# A minibinder against an IclR helix-turn-helix domain-containing protein

The binder covers a largely helical surface of its target, an IclR helix-turn-helix domain-containing protein from Sporanaerobacter acetigenes. Greasy side chains line the middle of this surface, with charged ones around the rim. All structures and outcomes here come from computation, not experiment.

Target sequence: MLTDDIIIVKNTTAIGVAKMRQKEPSLLSQGGREMKKITSLKKGIMILKRLSEKPYEMSAIELSNDLGINRSTVHRILNHLIEENLIEQNIENKKYRLGYITHKIGKGYVESREYLEID

Starting binder, 64 residues in three helices: SDEYTVEDVVAILKELGVDPDTEDGQILLAAVTMLVAALNGKPEPTDEEMETAMDELVRELRSS

Here is the predicted structure of the unmutated complex.
């Protein structure tokens, strides 16, 4: 068995770029993709940032008003974040929060580093 | 390149005033690391990959 599985050309390093384009939640996928790409990333980070702060749960309307992002854009971003398992919606109150794994990983990182934070 | 880079992410985090030395900031860095991996079409980061990526983000944010 000397075939090196030539197919494994790609390691995990930078390979994901092409696959991401298939799943890209591009809200404005036309010409000018580079500028819209950066703007979409920023808005996604803004939503994640707001959800990482108290009270940790917010509705789409609250996010829209607080961040100054129109409601349709917020809904589209929230849907994409849910598809990627980065956030989840609380069934009882319909508010959004960081996914359990994301939140647990962040708290675990903080706890492991807090001992050294003062350095 | 078409991939989101650490430089893209750091620039945004600095613009938003993210403090890497707070619990909320660290939770955000974990979420952003997962988001960027997903947007770049990469599998979910392993625990080791998460730690490495978060360490880099913290370092870059502190070096203002």
């Amino acid at each position: 068995m000397l075939t090196d599985d030539i197919i494994i050309v790609k390691n995990t390093t930078a390979i994901g770029v092409a696959k991401m384009r298939q799943k890209e939640p591009s809200l404005l996928s036309q010409g000018g993709r580079e500028m819209k790409k950066i703007t979409s990333l920023k808005k996604g980070i803004m939503i994640l940032k707001r959800l990482s702060e108290k009270p940790y749960e917010m509705s789409a309307i609250e996010l829209s008003n607080d961040l100054g992002i129109n409601r349709s854009t917020v809904h589209r971003i929230l849907n994409h974040l849910i598809e990627e398992n980065l956030i989840e919606q609380n069934i009882e109150n319909k508010k959004y929060r960081l996914g359990y794994i994301t939140h647990k990983i962040g708290k675990g990182y903080v706890e492991s580093r807090e001992y050294l934070e003062i350095d | 390149s078409d991939e989101y880079t650490v430089e893209d992410v750091v620039a945004i985090l600095k613009e938003l005033g993210v403090d890497p030395d707070t619990e909320d900031g660290q939770i955000l860095l974990a979420a952003v690391t997962m988001l960027v991996a997903a947007l770049n079409g990469k599998p979910e980061p392993t625990d080791e990959e998460m730690e490495t990526a978060m360490d880099e983000l913290v370092r870059e944010l502190r070096s203002s």

Each round is compared with the reference, the best design so far. Mutated residues always belong to the binder, and the partners they contact belong to the target.

## Round 1: Pro8, Leu12 and Lys21

Q: Tighter or looser predicted binding with proline in place of Asp8, leucine in place of Ile12 and lysine in place of Asp21?

A: Much looser, with no reliable pose. In the reference's first helix, Asp8 rests on target Ile38, and Ile12 on Leu41, Lys42 and Ile45. Asp21, in a loop, has no lasting partner. Proline may disrupt the helix, but it is not tested alone.

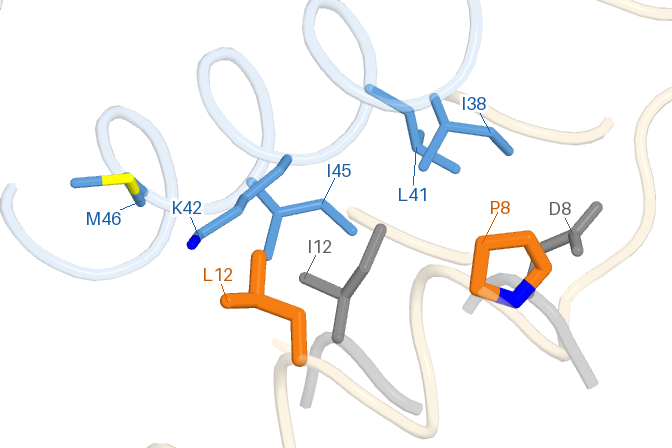
Leucine in place of Ile12 and proline in place of Asp8, overlaid on the reference pose near target Ile38, Leu41 and Ile45, with old side chains gray, new ones orange and target residues blue. Throughout, dashed lines are the polar contacts of just the one model drawn; the text follows the consensus of the predictions, so the two can differ.

## Round 2: Arg23

Q: If you tried arginine in place of Glu23, what outcome for binding would you anticipate?

A: A predicted improvement, and this becomes the reference. The loop glutamate only grazes target Val110, while arginine brushes His103 and Ile118 in a shifted pose. Such faint contacts do not explain the gain.

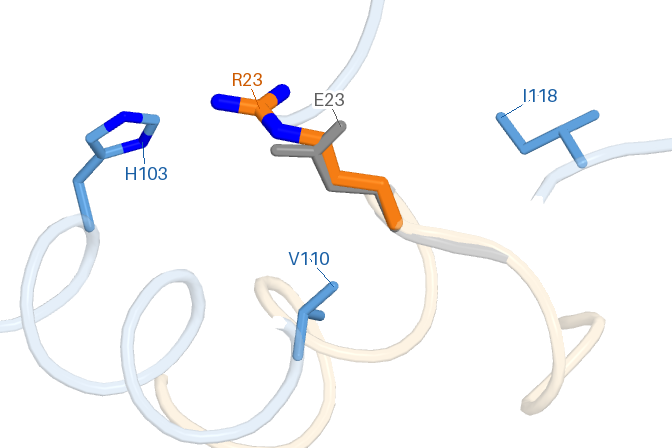
Arginine in place of Glu23, overlaid in the new pose near target His103, Val110 and Ile118.

## Round 3: Pro8, Leu31 and Lys59

Q: With proline in place of Asp8, leucine in place of Ala31 and lysine in place of Arg59, would you expect a stronger or weaker binder?

A: Far weaker in the model, which finds no dependable placement. Ala31, in the second helix, sits against target Leu48, where leucine may not fit. Arg59 has no stable partner. Proline at 8 is again a suspect.

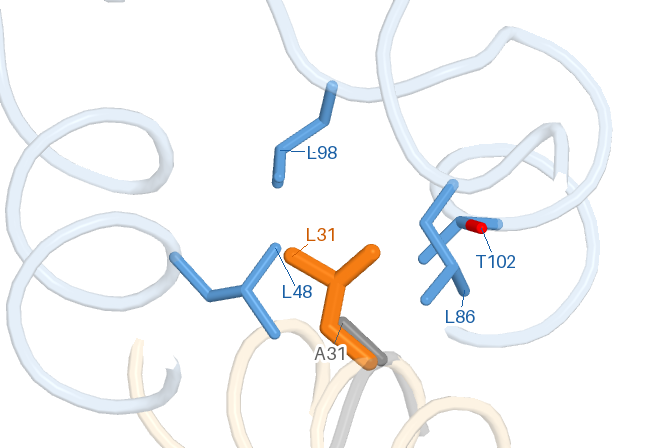
Leucine in place of Ala31, overlaid on the reference pose near target Leu48, Leu86, Leu98 and Thr102.

## Round 4: Gly1, Val27 and Met28

Q: Do glycine in place of Ser1, valine in place of Ile27 and methionine in place of Leu28 hurt predicted binding?

A: Yes, they hurt it. Position 1 stays free. In the second helix, Ile27 lies against target Gly106, whereas valine merely skims Leu98. Met28 keeps Leu48 and Lys49 and adds Ile45. As the pose shifts, binder Asp47 forms a salt bridge with Lys104, but Met50 leaves Ile105. New contacts do not guarantee a net gain.

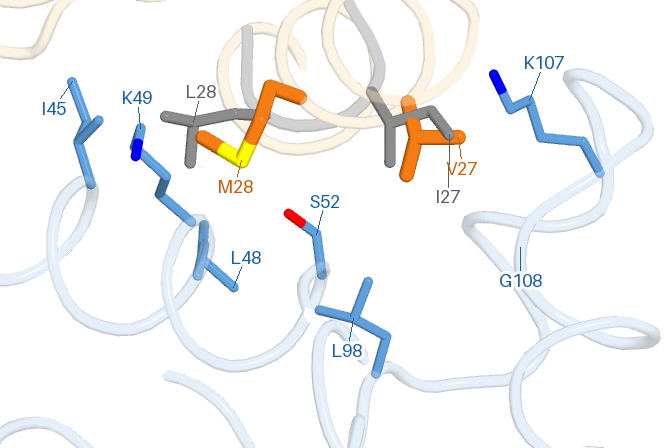
Methionine in place of Leu28 and valine in place of Ile27, near target Ile45, Leu48, Lys49 and Leu98.

## Round 5: Phe12, Tyr27 and Ser31

Q: Suppose phenylalanine in place of Ile12, tyrosine in place of Ile27 and serine in place of Ala31 were present. Would you predict a poorer binder?

A: Yes, a much poorer one, with no trustworthy pose. The original residues meet target Leu41, Lys42 and Ile45, then Gly106, then Leu48. Aromatic rings may crowd the first two sites, and serine brings a hydroxyl to a greasy one.

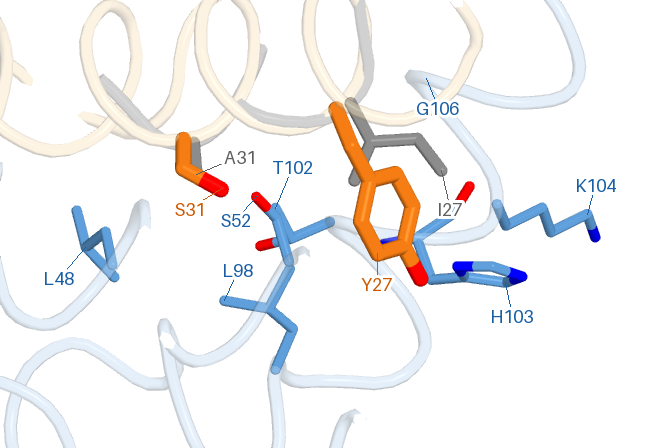
Tyrosine in place of Ile27 and serine in place of Ala31, overlaid on the reference pose near target Leu48, Thr102 and Gly106.

## Round 6: Gln12

Q: Tighter or looser predicted binding with glutamine in place of Ile12?

A: Looser. The pose shifts, though glutamine still reaches target Leu41, Lys42 and Ile45. Its polar amide probably suits this hydrocarbon patch less well than isoleucine's branched side chain does.

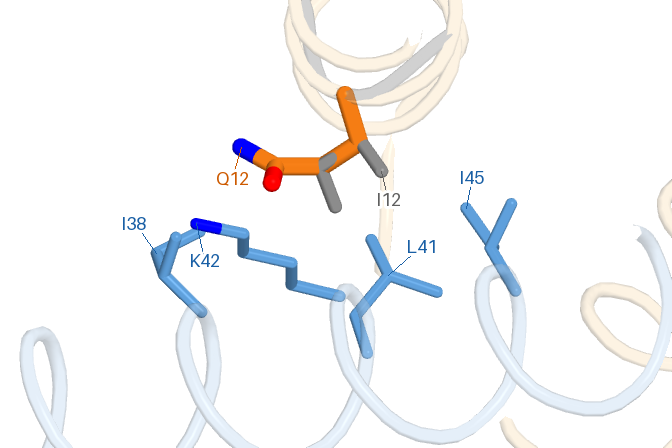
Glutamine in place of Ile12, overlaid in the new pose near target Leu41, Lys42 and Ile45.

## Round 7: Lys23

Q: If you tried lysine in place of Arg23, what would you anticipate for binding?

A: Essentially no predicted change, so arginine stays. In a shifted pose, lysine settles on target Val110, replacing light contacts with His103 and Ile118. Their shared positive charge may matter more than any one partner.

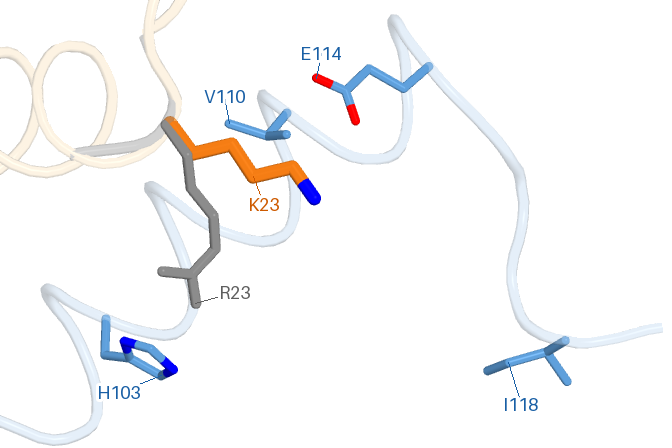
Lysine in place of Arg23, near target His103, Val110 and Ile118.

## Round 8: Lys26, Lys28 and Met56

Q: With lysine in place of Gln26, lysine in place of Leu28 and methionine in place of Glu56, would you expect a stronger or weaker binder?

A: Much weaker by prediction, with no clear docking position. Gln26 leans on target Tyr109, Leu28 on Leu48 and Lys49, and Glu56 on nothing consistently. A positive charge at 28, beside a leucine and another lysine, is a plausible liability.

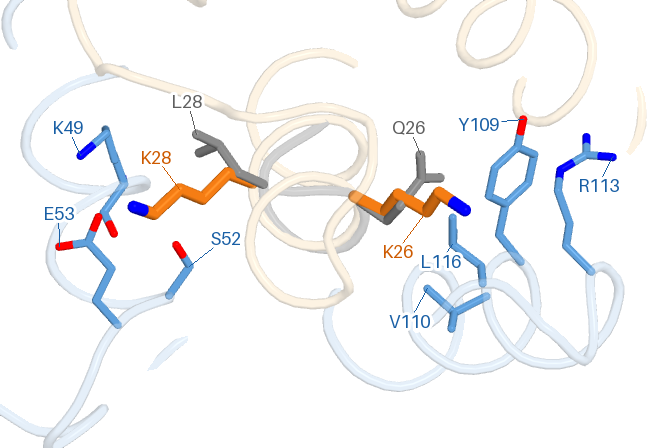
Lysine in place of both Leu28 and Gln26, overlaid on the reference pose near target Lys49, Ser52 and Tyr109.

## Round 9: Phe22, Tyr36 and Met48

Q: Do phenylalanine in place of Thr22, tyrosine in place of Val36 and methionine in place of Glu48 hurt predicted binding?

A: Yes, severely. Loop residue Thr22 rests on target Ile118, and Val36 in the second helix grazes Leu41. The pose shifts and neither ring keeps a lasting contact, so the extra bulk adds no packing. Binder position 48 is unengaged either way.

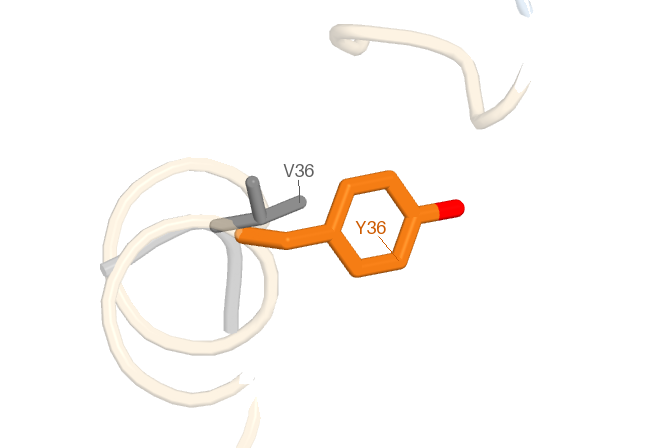
Tyrosine in place of Val36, overlaid in the new pose, with no target residue close enough to draw.

## Round 10: Ala18, Glu26 and Glu30

Q: Suppose alanine in place of Val18, glutamate in place of Gln26 and glutamate in place of Ala30 were present. Would you predict a poorer binder?

A: Yes, far poorer, and its placement is uncertain. Loop residue Val18 covers target Lys49, Gln26 meets Tyr109, and Ala30 meets Ile105. Shrinking the first may lose packing, while a carboxylate against Ile105 would probably be costly to bury.

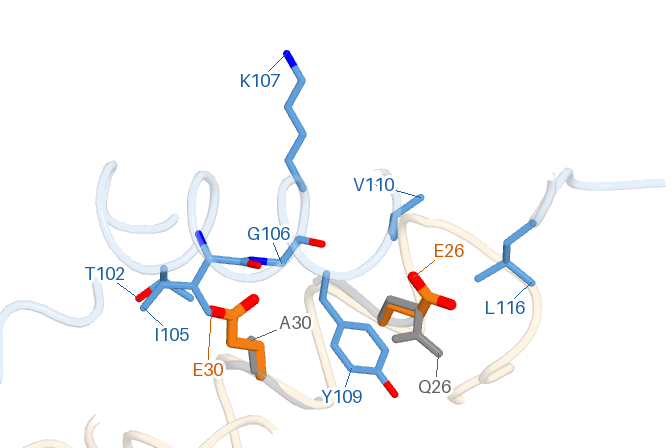
Glutamate in place of both Gln26 and Ala30, overlaid on the reference pose near target Ile105, Gly106 and Tyr109.

## Round 11: Trp21, Asn27 and Trp50

Q: Tighter or looser predicted binding with tryptophan in place of Asp21, asparagine in place of Ile27 and tryptophan in place of Met50?

A: Looser. Trp21 only skims target Glu117, and Trp50, in the third helix, meets Ile105 as methionine does. Asn27 trades firm contact with Gly106 for glancing ones with it, Leu98, His103 and Lys107. That may outweigh the shifted pose's gains, binder Ala31 on Thr102 and Val58 on Tyr109.

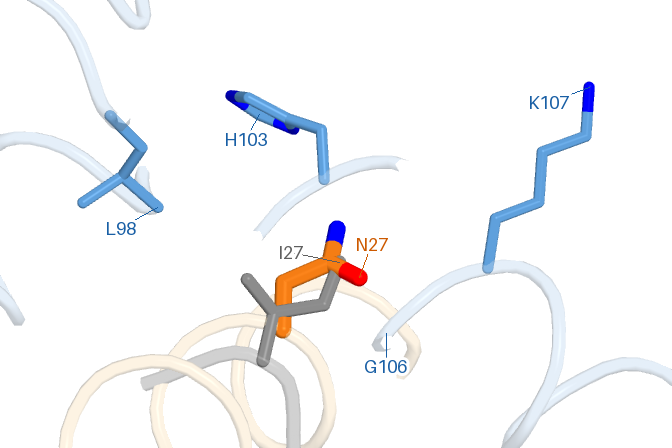
Asparagine in place of Ile27, near target Leu98, His103, Gly106 and Lys107.

## Round 12: Glu24, Pro27 and Val50

Q: If you tried glutamate in place of Asp24, proline in place of Ile27 and valine in place of Met50, what would you anticipate?

A: A large predicted improvement, and all three enter the reference. Asp24 only brushes the target, but the longer glutamate lies on Ser52 and hydrogen-bonds to Tyr56. Pro27 moves from Gly106 to Thr102 and His103, and Val50 keeps Ile105.

In the shifted pose, binder Gln26 gains Gly106, Ala31 gains Thr102, and Asp47 forms a salt bridge with Lys104. Proline is often tolerated near a helix's start, and its compact ring may let the helix sit closer. The credit belongs to the group.

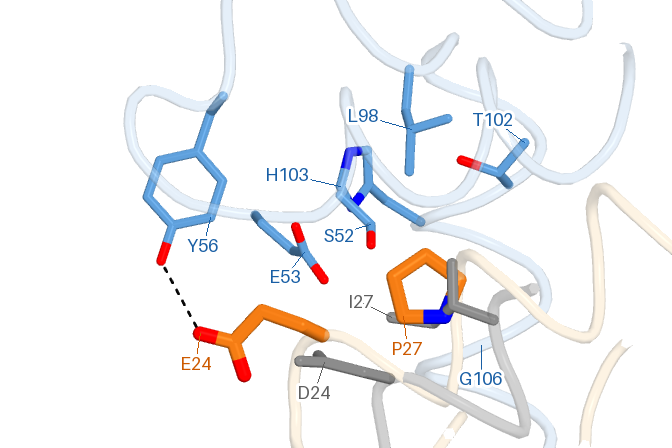
Proline in place of Ile27 and glutamate in place of Asp24, near target Ser52, Tyr56, Thr102 and His103.

## Round 13: Tyr3, Arg38 and Glu52

Q: With tyrosine in place of Glu3, arginine in place of Ala38 and glutamate in place of Thr52, would you expect a stronger or weaker binder?

A: Far weaker in the model, with no credible pose. Glu3 hydrogen-bonds through its backbone to target Lys37, Ala38 sits against Glu84, and Thr52 grazes Arg113. Two of the new charges look complementary, so these contacts leave the result unexplained, though arginine might lack room.

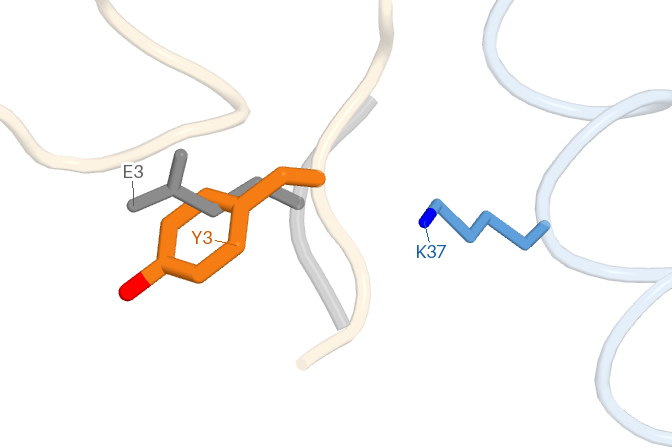
Tyrosine in place of Glu3, overlaid on the reference pose near target Lys37.

## Round 14: Lys51

Q: Does lysine in place of Glu51 hurt predicted binding?

A: Yes, it does. In the third helix, Glu51 lies on target Tyr109 and forms a salt bridge with Arg113. Lysine touches Gly108 and Tyr109 but loses the bridge. Binder Pro27 also leaves Thr102, Asp47 loses Lys104, and Asp55 stops packing against Arg113. The cost may lie in these wider losses.

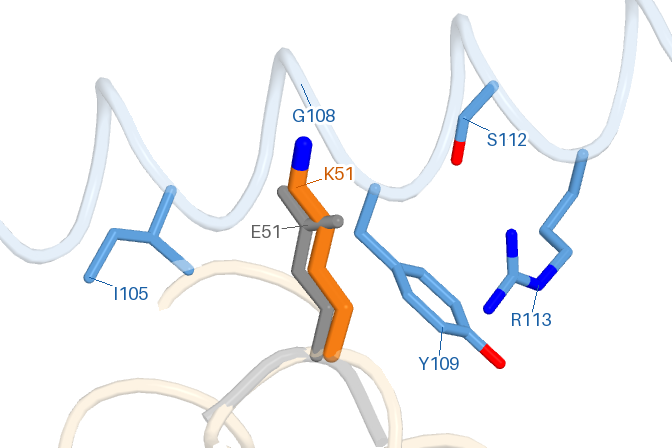
Lysine in place of Glu51, near target Gly108, Tyr109 and Arg113.

## Round 15: Leu12, Arg15 and Asn55

Q: Suppose leucine in place of Ile12, arginine in place of Glu15 and asparagine in place of Asp55 were present. Would you predict a poorer binder?

A: Yes, much poorer, with no reliable pose. Glu15 forms a salt bridge with target Lys42, while Asp55 forms one with Arg113 and hydrogen-bonds to Tyr109. Reversing one charge and neutralizing the other probably removes two anchors, while leucine reshapes the side chain facing Leu41 and Ile45.

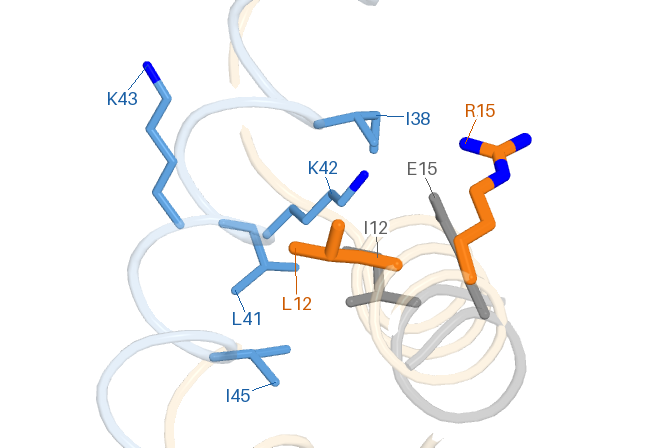
Leucine in place of Ile12 and arginine in place of Glu15, overlaid on the reference pose near target Leu41, Lys42 and Ile45.

## Round 16: Asn2, Leu4 and Pro23

Q: Tighter or looser predicted binding with asparagine in place of Asp2, leucine in place of Tyr4 and proline in place of Arg23?

A: Looser. In the opening loop, Asn2 keeps the backbone hydrogen bond to target Lys37 and removes a like charge near Glu34. Leu4 loses tyrosine's hydrogen bond to the Lys37 backbone, but adds Ile38 to its packing with Lys37 and Leu41. Position 23 has no lasting partner either way.

The pose shifts, bringing binder Leu13 onto Ile45, and Leu35 and Val36 onto Leu41. Meanwhile Asp8 loses Ile38, Leu16 loses Lys49, and Glu24 loses its bond to Tyr56. No single cause stands out.

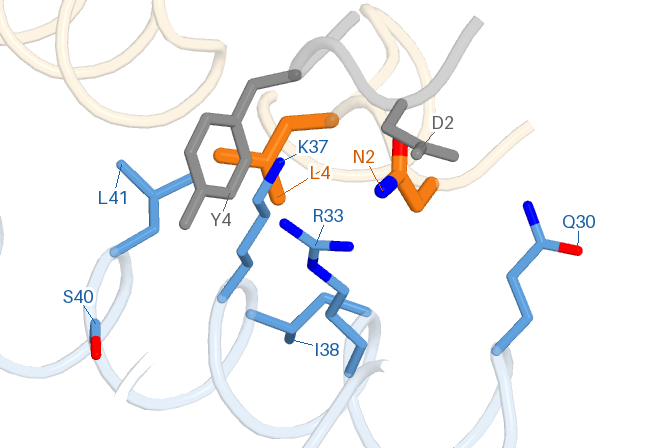
Leucine in place of Tyr4 and asparagine in place of Asp2, near target Lys37, Ile38 and Leu41.

## Round 17: Leu4, Pro26 and Met39

Q: If you tried leucine in place of Tyr4, proline in place of Gln26 and methionine in place of Leu39, what would you anticipate?

A: A predicted improvement, making this the reference. Leu4 again covers target Lys37, Ile38 and Leu41. Pro26 keeps Gly106 and Val110 but leaves Tyr109. Leu39 rests on His80, whereas flexible Met39 reaches Lys37, Ser40 and Leu41 and makes a backbone hydrogen bond to Lys37.

With the shift in pose, binder Leu13 gains Ile45, and Leu35 and Val36 gain Leu41, while Leu35 leaves Leu48 and Asp55 loses packing on Arg113. Round 16 shares those gains and Leu4, so the accompanying mutations probably make the difference.

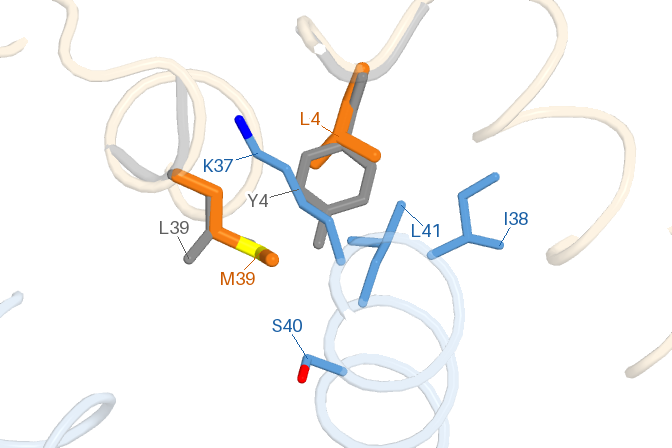
Leucine in place of Tyr4 and methionine in place of Leu39, overlaid in the new pose near target Lys37, Ile38, Ser40 and Leu41.

## Round 18: Lys51

Q: With lysine in place of Glu51 in this reference, would you expect a stronger or weaker binder?

A: Neither; predicted binding is comparable, and glutamate stays. Lysine gives up the salt bridge to target Arg113 but makes a backbone hydrogen bond to it and lies against Ile105, Gly108 and Tyr109. The wider losses of round 14 do not recur, suggesting that this mutation's cost depends on the surrounding design.

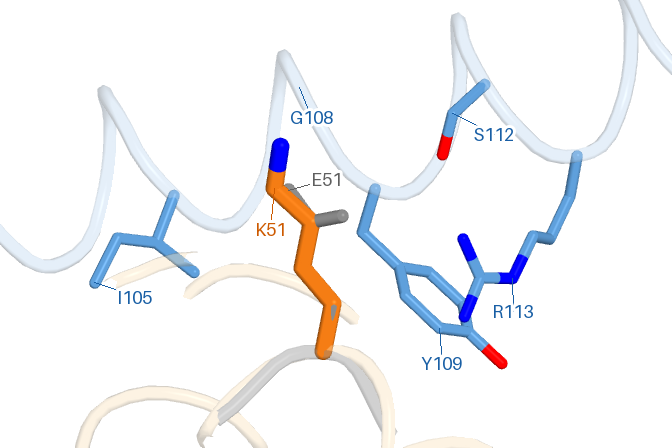
Lysine in place of Glu51, overlaid in the new pose near target Ile105, Gly108, Tyr109 and Arg113.

## Round 19: Asn9, Arg16 and Tyr20

Q: Do asparagine in place of Val9, arginine in place of Leu16 and tyrosine in place of Pro20 hurt predicted binding?

A: Yes, greatly, leaving no dependable pose. In the first helix, Val9 grazes target Leu41 and Leu16 covers Ile45 and Met46, so polar replacements probably suit this greasy face poorly. Losing Pro20, which has no steady partner, could also alter its loop.

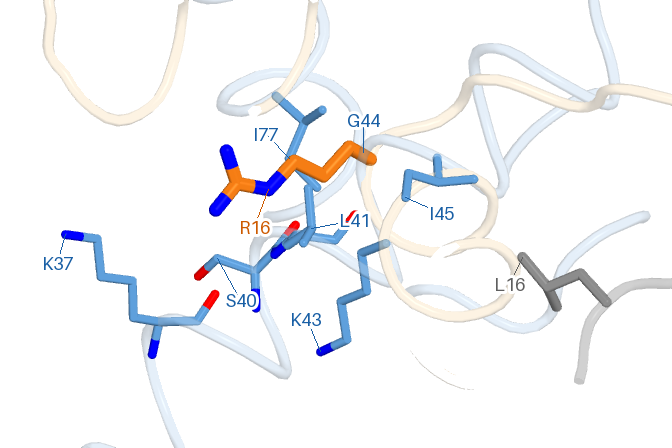
Arginine in place of Leu16, overlaid on the reference pose near target Leu41, Gly44 and Ile45.

## The final design

The best design comes from round 17 and is predicted to bind far better than the start, with a confidently modelled interface. It carries Leu4, Arg23, Glu24, Pro26, Pro27, Met39 and Val50.

Final sequence: SDELTVEDVVAILKELGVDPDTREGPPLLAAVTMLVAAMNGKPEPTDEEVETAMDELVRELRSS

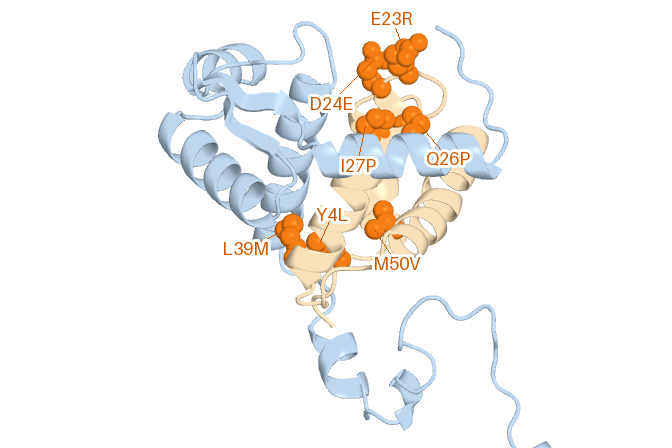
The whole final complex, with the target pale blue, the binder pale orange and side chains that differ from the start as orange spheres.

## What this target wants from a binder

The predictions favor nonpolar side chains along target Leu41, Ile45, Met46 and Leu48, supplied by binder Leu4, Ile12, Leu13, Leu16, Leu28, Val32, Leu35, Val36 and Met39. Against target Thr102 to Val110, they favor compact residues at binder positions 26, 27, 30, 31 and 50, with Met34 and Met54 alongside.

At the rim, the favored design pairs acids with target bases: Glu15 with Lys42, Asp47 with Lys104, and Glu51 and Asp55 with Arg113, although the need for Glu51 depends on context. Binder position 23 does better with a positive charge than with glutamate, for reasons the contacts leave open.

The predictions disfavor glutamine at binder position 12. More tentatively, since these mutations come in groups, they argue against charges at 16, 28 and 30, aromatic bulk at 12, 27 and 36, proline at 8, and removing the acids at 15 and 55.